# Side-chain swaps in a minibinder for spermine/spermidine acetyltransferase

The target is a spermine/spermidine acetyltransferase from Bacillota, an enzyme that acetylates polyamines. Its binding site spans helices and neighboring loops, mixing aromatic, aliphatic and charged side chains.

Target sequence: MIHLEQVTKDNWKRAIFVTSDIKDKYPLIENWVMSAAFSIVQSVYETEWDYRIIMDDNHVIGGVLYGIWDYNGTKRYLLCRFVIDVNYQGKGLGQKALPIILRYMYEQYKCNDIYLTVEKSNSRAIHIYEKYGFIATGEVDEGEEVYVLRR

Starting binder sequence: MDEDDERLIDAVLFEVSPEAFRSGGSRDPRRRRRLRRRLREFLRVFLRVARADGDSDPESIRAEFRAFLSGPGSPRALRAFLVRVLSRRL

Co-folded model of the target and the binder:
Amino acid sequence: MIHLEQVTKDNWKRAIFVTSDIKDKYPLIENWVMSAAFSIVQSVYETEWDYRIIMDDNHVIGGVLYGIWDYNGTKRYLLCRFVIDVNYQGKGLGQKALPIILRYMYEQYKCNDIYLTVEKSNSRAIHIYEKYGFIATGEVDEGEEVYVLRR
Amino acid sequence: MDEDDERLIDAVLFEVSPEAFRSGGSRDPRRRRRLRRRLREFLRVFLRVARADGDSDPESIRAEFRAFLSGPGSPRALRAFLVRVLSRRL
């Protein structure tokens, strides 16, 4: 059963090894800013961000960072750094995890709109997001396309 | 982040940018711009960690950034730093 966990003393050492195996595509520094370890540290020091470990029963299968983005005085609720570990990819687990993550965000923030960003070249992720109902806004943030799910 | 913190980060990015980009970067200007933004995000977190440790001297913080980044792209150094932070805070 897929569910989310907060980072704790008992699970962080497993959580930091989650990776989508992108190291061959990106330079070392980019890998570290996108890493689970960095995202967890970021969530400790930047209170607008929450890190969640994605579990399937007792197995760590991924992680996600989500939070509050202050966009020119307007708050946006952003889903980012959503990763399914390379050993669990290709099994539809990302598609199963996405609605669970969104439910946590809706319950936590009481929000109507959820945003995300994605590289234009990531056709697989874009297809999943569009199928779920995310729509491109036309905005670009730090080289990535912005999408929104409205309810 | 206040304006002085952003100026400190800008100064560090100016000093280290070519070497960080050369060691793992692309010659594509858009990719270089993305890498610079990613490194800025990292430096903001690094600064918050340093401030939580009681280090408020701008020159000491700049020297620490340089020393960390000049060991350049060592995965072990970056992971070791993050692991030490998590071990202390969690």
């Amino acid at each position: 059963m897929i569910h989310l966990e907060q980072v704790t003393k008992d699970n962080w050492k497993r959580a930091i090894f989650v990776t989508s195996d992108i190291k061959d595509k990106y330079p070392l520094i980019e890998n570290w800013v996108m890493s689970a370890a960095f995202s967890i540290v970021q969530s400790v020091y930047e209170t607008e961000w929450d890190y969640r470990i994605i579990m399937d029963d007792n197995h760590v299968i991924g992680g996600v960072l989500y939070g509050i983005w202050d966009y020119n005085g307007t708050k946006r609720y952003l889903l980012c750094r959503f990763v399914i570990d390379v050993n669990y990819q290709g099994k539809g687990l990302g598609q199963k995890a996405l609605p669970i993550i969104l439910r946590y965000m809706y319950e936590q923030y009481k929000c109507n709109d959820i945003y995300l960003t994605v590289e234009k070249s990531n056709s697989r992720a874009i297809h999943i997001y569009e199928k779920y109902g995310f729509i491109a806004t036309g905005e670009v943030d730090e080289g990535e396309e912005v999408y929104v799910l409205r309810r | 982040m206040d304006e002085d913190d952003e100026r400190l980060i800008d100064a560090v990015l100016f000093e280290v940018s070519p070497e960080a980009f050369r060691s793992g970067g692309s010659r594509d200007p858009r990719r270089r711009r993305r890498l610079r933004r990613r490194l800025r995000e990292f430096l903001r977190v690094f600064l918050r960690v340093a401030r939580a440790d009681g280090d408020s001297d701008p020159e000491s913080i700049r020297a620490e950034f340089r020393a960390f980044l000049s060991g350049p792209g060592s995965p072990r150094a970056l992971r070791a730093f993050l692991v030490r932070v998590l071990s202390r805070r969690l």

The binder has 90 residues and meets the target mainly through its second and fourth helices. All structures and binding effects here are computed, not measured. Each mutant is made from the current lead, initially the starting binder, and compared with it.

## R38K and V45H

In binder helix 2, Arg38 packs on target Val33 and forms a salt bridge with Glu144, while Val45 rests on target Phe38 and Gln42. Together, the swaps yield a much looser predicted binder, with no reliable binding pose. Histidine may be too polar for valine's aromatic neighbor, but the lysine could also be responsible.

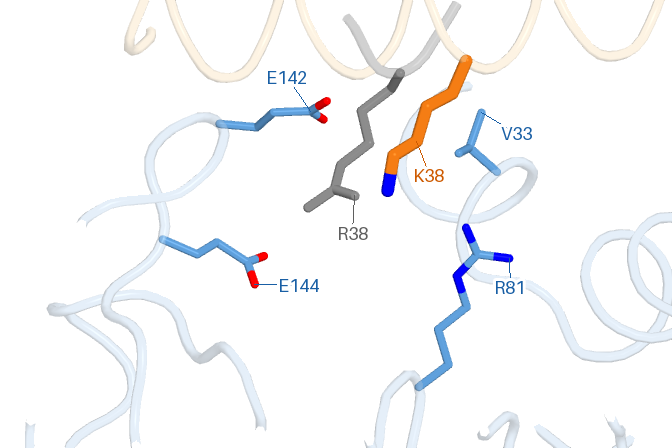
R38K beside target Val33, Arg81, Glu142 and Glu144, with the old side chain gray, the new one orange and target residues blue. The close-ups each come from a single predicted structure, whose polar contacts are dashed; the text counts only contacts that most of the models share.

## R33A and R37K

Also in helix 2, binder Arg33 has no steady contact, and Arg37 lies against target Glu142. This mutant likely wins on binding and becomes the current lead. Ala33 now touches Glu142, while Lys37 keeps that contact and adds a salt bridge to target Asp141. The shorter side chains may fit this acidic loop more closely.

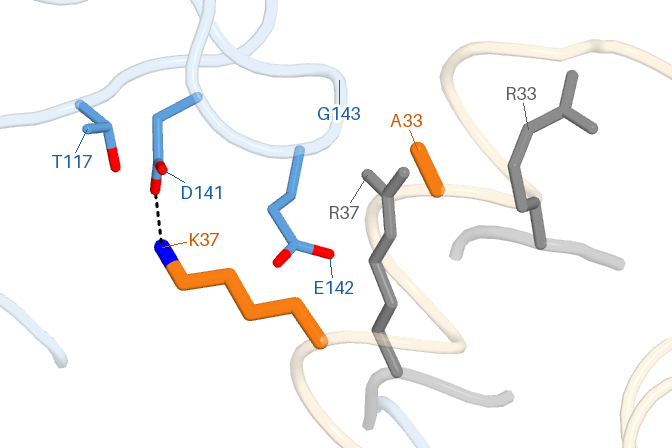
R37K and R33A near target Thr117, Asp141, Glu142 and Gly143.

## K37Q and F68H

Binder Lys37 pairs with target Asp141 and touches Glu142; Phe68, in helix 3, grazes target Trp32. Predicted affinity after these swaps is sharply reduced. Gln37 still touches Glu142 but cannot form the salt bridge, and His68 has no steady partner. Losing a positive charge beside an acidic loop is a plausible cost, as is losing phenylalanine's hydrophobic ring.

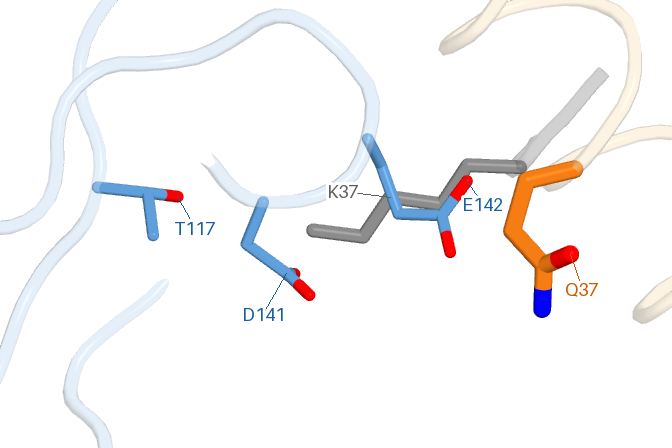
K37Q near target Thr117, Asp141 and Glu142.

## F68M and L86Y

Binder Phe68 lightly touches target Trp32, and Leu86, in helix 4, sits among target Trp12, Ile40 and Val41. The pair appears to disfavor binding strongly, and the model finds no dependable pose. Tyrosine's ring and hydroxyl may not fit leucine's hydrophobic niche, although Met68 cannot be ruled out.

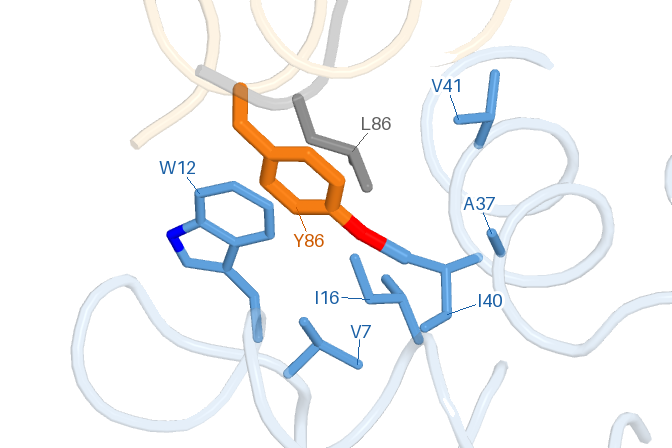
L86Y among target Val7, Trp12, Ile16, Ala37, Ile40 and Val41.

## G73P and R89F

At opposite ends of helix 4, binder Gly73 brushes target Trp32 and Arg89 lies on target Val44 and Tyr45. These swaps yield a far looser predicted binder whose placement is uncertain. Proline may strain a backbone suited to glycine, and phenylalanine lacks arginine's flexibility and polar tip.

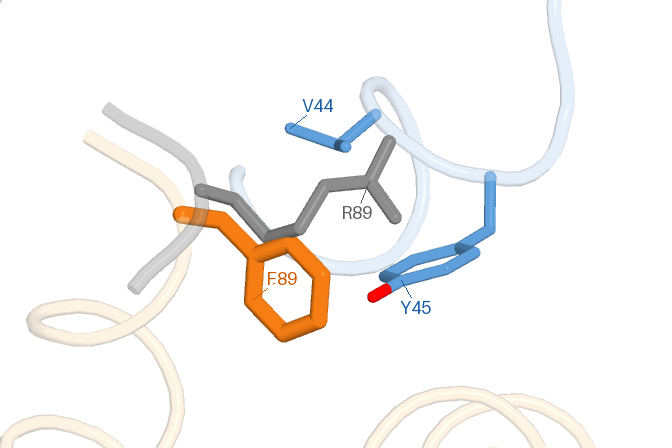
R89F beside target Val44 and Tyr45.

## R38L and L90D

In the current lead, binder Arg38 packs on target Glu30, Val33 and Met34 and forms salt bridges with Glu30 and Glu144. The terminal Leu90 rests on target Trp12. The mutant likely loses heavily on binding, and no trustworthy pose emerges. Leucine gives up all polar bonding at 38, while aspartate puts a charge against an aromatic surface; either could be costly.

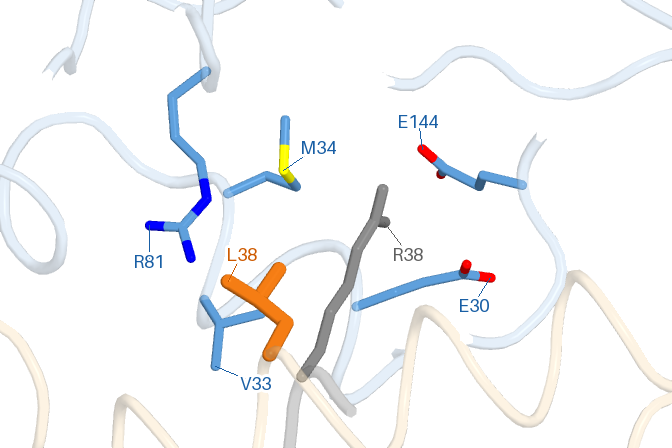
R38L overlaid on the current lead's pose, near target Glu30, Val33, Met34, Arg81 and Glu144.

## G24L and R48F

Binder Gly24, in helix 1, has no steady contact. Arg48, in helix 2, packs on target Tyr45 and forms a salt bridge with Glu46. Computed affinity is greatly reduced, leaving no convincing pose. Phenylalanine cannot pair with Glu46, which may explain the loss, though the effect of Leu24 is unknown.

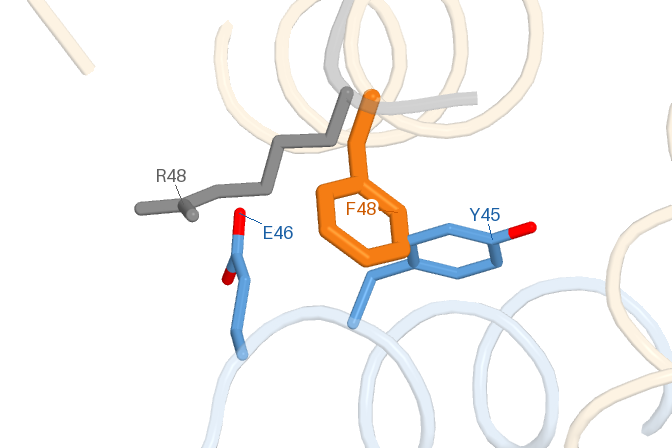
R48F overlaid on the current lead's pose, beside target Tyr45 and Glu46.

## R31K and L86F

Binder Arg31, in helix 2, forms a salt bridge with target Glu30, and Leu86 contacts target Trp12, Ile40 and Val41. Taken together, the swaps appear strongly unfavorable for binding. Lys31 holds no steady contact. Phe86 trades Val41 for Ile16, and nearby binder Leu82 loses target Phe38 and Val41. As with tyrosine, a ring at 86 may be too bulky, here apparently disturbing the neighboring packing.

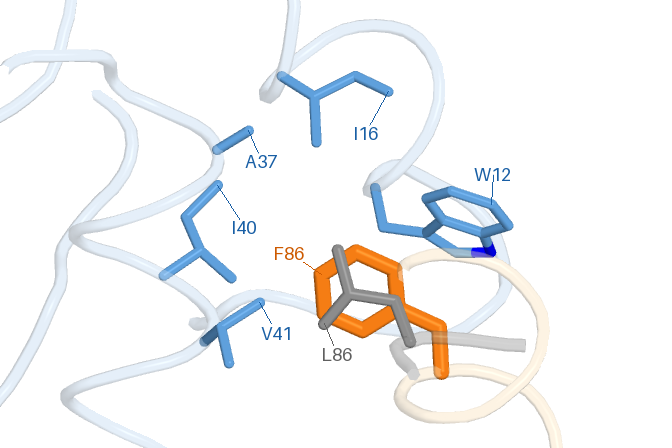
L86F among target Trp12, Ile16, Ala37, Ile40 and Val41.

## S87N and L90I

Near the binder's C-terminus, Ser87 skims target Trp12 and Leu90 packs on it. The swaps yield a binder predicted to be about equivalent to the current lead, so they are not kept. Asn87 settles against Trp12, and Ile90 reaches target Thr8 and Lys9 as well. These extra contacts bring no evident gain.

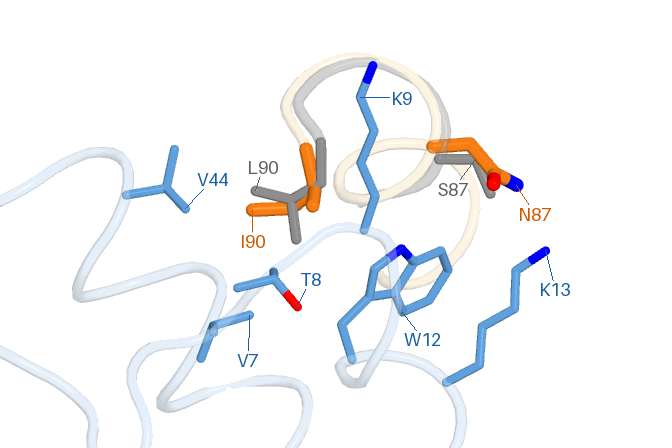
L90I and S87N near target Val7, Thr8, Lys9, Trp12, Lys13 and Val44.

## L35F and L78V

Binder Leu35, in helix 2, touches target Glu30, and Leu78, in helix 4, touches target Trp32. Against the current lead, this mutant likely wins on binding, and both swaps are carried forward. Phe35 adds target Val33, Val78 adds target Ile29, and binder Glu41 gains a hydrogen bond to target Gln42, although binder Leu39 loses Ile29. A larger side chain on one helix and a smaller one on the other may suit this hydrophobic loop better.

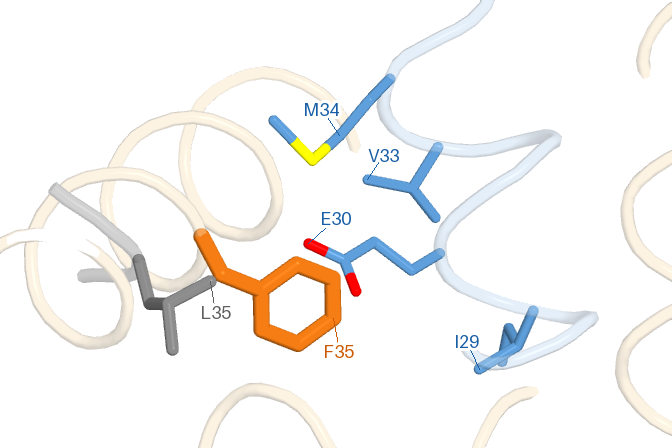
L35F near target Ile29, Glu30, Val33 and Met34.

## G24Y and R38Q

Binder Gly24 has no steady partner. Arg38 now hydrogen-bonds to the backbone of target Met34 and presses against target Arg81, a like charge. Predicted affinity is improved, making this the current lead.

Tyr24 packs on target Tyr26, Pro27 and Trp32, and Gln38 on Ile29 and Met34. Binder Phe35 shifts from Glu30 onto Ile29 and Trp32, and binder Phe68 gains a backbone hydrogen bond to Trp32, while the bond to Gln42 disappears. Better burial of the loop probably helps. Glutamine may also relieve repulsion from Arg81 while staying polar, a combination neither lysine nor leucine offers, but no mutant tests it alone.

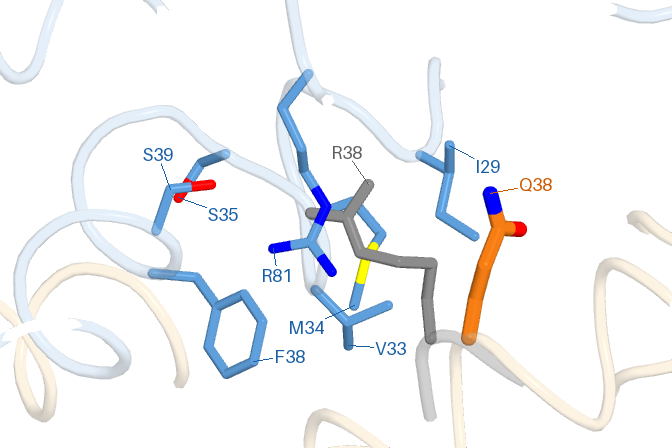
R38Q near target Ile29, Val33, Met34, Ser35, Phe38, Ser39 and Arg81.

## F42I and P75N

Binder Phe42, in helix 2, packs on target Val33 and Phe38; Pro75, in helix 4, just reaches target Asn31 and Trp32. The pair appears to disfavor binding markedly. Ile42 keeps its partners and adds Trp32, and Asn75 touches target Leu28, but binder Tyr24 and Phe35 both lose Trp32. Rearranged packing around that tryptophan may outweigh the new contacts.

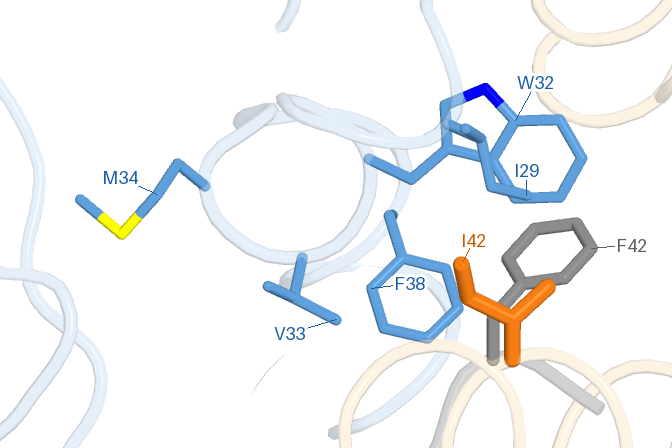
F42I among target Ile29, Trp32, Val33, Met34 and Phe38.

## E41Q and F42I

Binder Glu41, in helix 2, forms a salt bridge with target Arg81, and Phe42 lies on target Val33 and Phe38. These swaps yield a much looser modelled binder. Gln41 keeps only a hydrogen bond to Arg81. Ile42 again reaches target Trp32 while binder Tyr24 and Phe35 lose it. The repetition casts suspicion on isoleucine, though the missing charge pair may also matter.

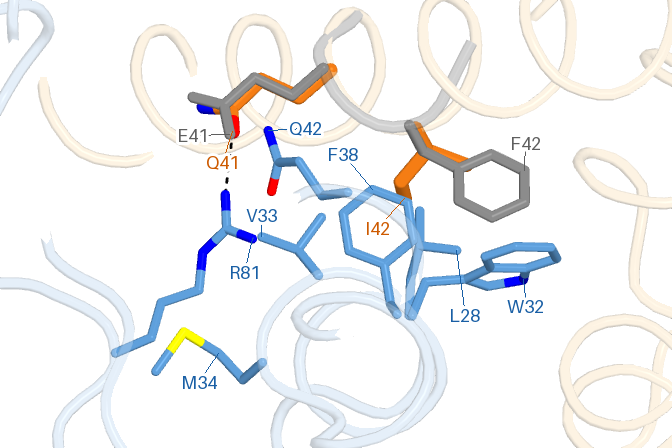
F42I and E41Q near target Leu28, Trp32, Val33, Met34, Phe38, Gln42 and Arg81.

## F68W and G73N

Binder Phe68 makes a backbone hydrogen bond to target Trp32, and Gly73 has no steady contact. The mutant likely loses on binding. Neither new residue engages the target steadily, and binder Tyr24 and Phe35 lose Trp32 as binder Arg79 picks it up. The added bulk may shift the binder against the loop.

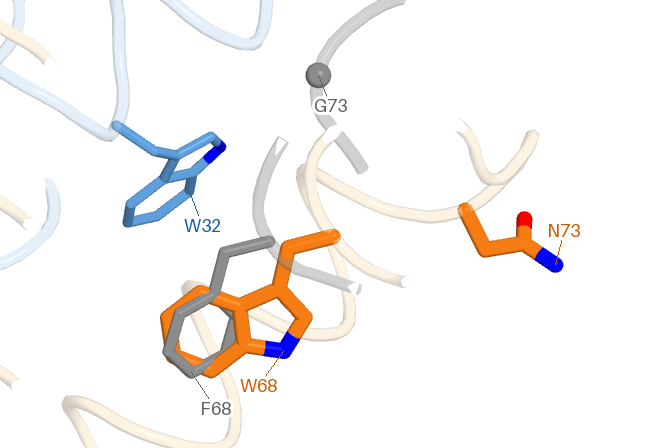
F68W and G73N near target Trp32.

## P72I and R89F

Binder Pro72, in the loop before helix 4, has no steady partner. Arg89 packs on target Val44 and Tyr45 and hydrogen-bonds to the latter. Expected affinity is sharply reduced. Phe89 keeps the packing but loses the hydrogen bond, and Ile72 grazes target Trp32, which binder Tyr24 and Phe35 no longer touch. Both R89F mutants fare poorly, suggesting a preference for arginine, but each also alters the turn into helix 4.

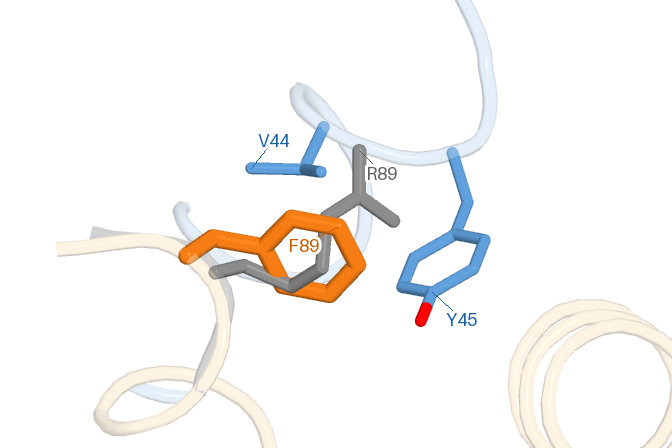
R89F beside target Val44 and Tyr45.

## F46A and L90Y

Binder Phe46, in helix 2, has no steady target contact, and Leu90 rests on target Trp12. Together, the swaps appear to favor binding, and the mutant becomes the current lead. Tyr90 covers target Val7, Thr8 and Trp12, plausibly because the chain end has room for a broad ring. Ala46 makes no contact, yet nearby binder Arg44 gains a salt bridge to target Glu46 and Glu41 regains Gln42, so it may help indirectly. Arg89 loses its hydrogen bond, which therefore seems dispensable.

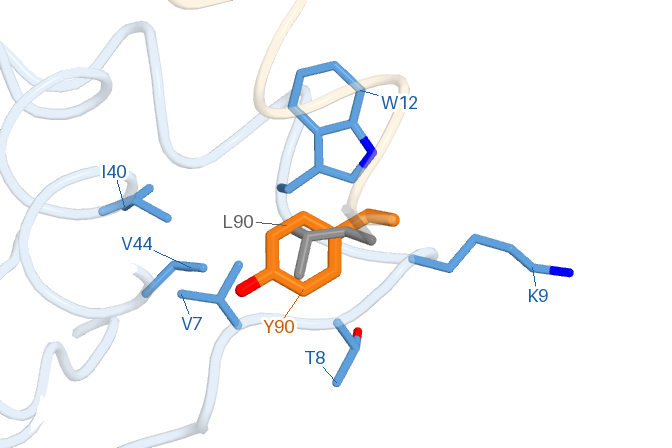
L90Y near target Val7, Thr8, Lys9, Trp12, Ile40 and Val44.

## S23N and L69Q

Binder Ser23, in helix 1, brushes target Pro27, and Leu69, in helix 3, packs on target Trp32. The swaps yield a far looser predicted binder. Neither new residue holds a steady contact, and binder Phe35 and Leu39 also lose Trp32. A polar glutamine probably weakens the hydrophobic cluster around that ring.

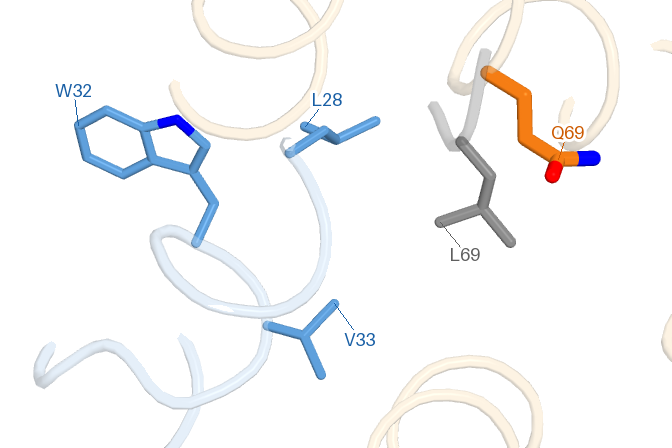
L69Q near target Leu28, Trp32 and Val33.

## The final design

The best design carries G24Y, R33A, L35F, R37K, R38Q, F46A, L78V and L90Y. It is predicted to bind far better than the starting binder, with a confidently modelled interface.

Final binder sequence: MDEDDERLIDAVLFEVSPEAFRSYGSRDPRRRARFRKQLREFLRVALRVARADGDSDPESIRAEFRAFLSGPGSPRAVRAFLVRVLSRRY

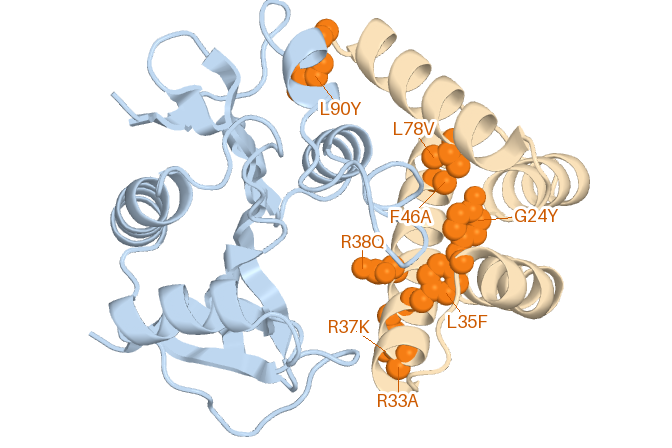
The final complex, with the target pale blue, the binder pale orange and the side chains changed from the start as orange spheres.

## What the target wants

The predictions favor hydrophobic cover for the target loop bearing Ile29, Trp32 and Val33, supplied by binder Tyr24, Phe35, Leu39, Phe42, Leu69 and Val78, with Phe68 adding a backbone hydrogen bond. Along target Ala37 to Tyr45, they favor aliphatic side chains: binder Val45, Val49, Leu82, Val85 and Leu86. At the binder's end, they favor Tyr90 against target Trp12.

Around this core, the predictions favor complementary charges: binder Arg30, Arg34 and Lys37 toward the target's acidic stretch from Asp141 to Glu145, Glu41 toward target Arg81, and Arg44 and Arg48 toward target Glu46. Binder position 38, near Arg81, seems best neutral and polar.

They disfavor rings at binder positions 48, 86 and 89, isoleucine at 42, replacing Phe68, polar side chains at 45 and 69, aspartate at 90, and changes that pull Phe35 off target Trp32. Because every mutant pairs two swaps, each single-position preference remains an inference.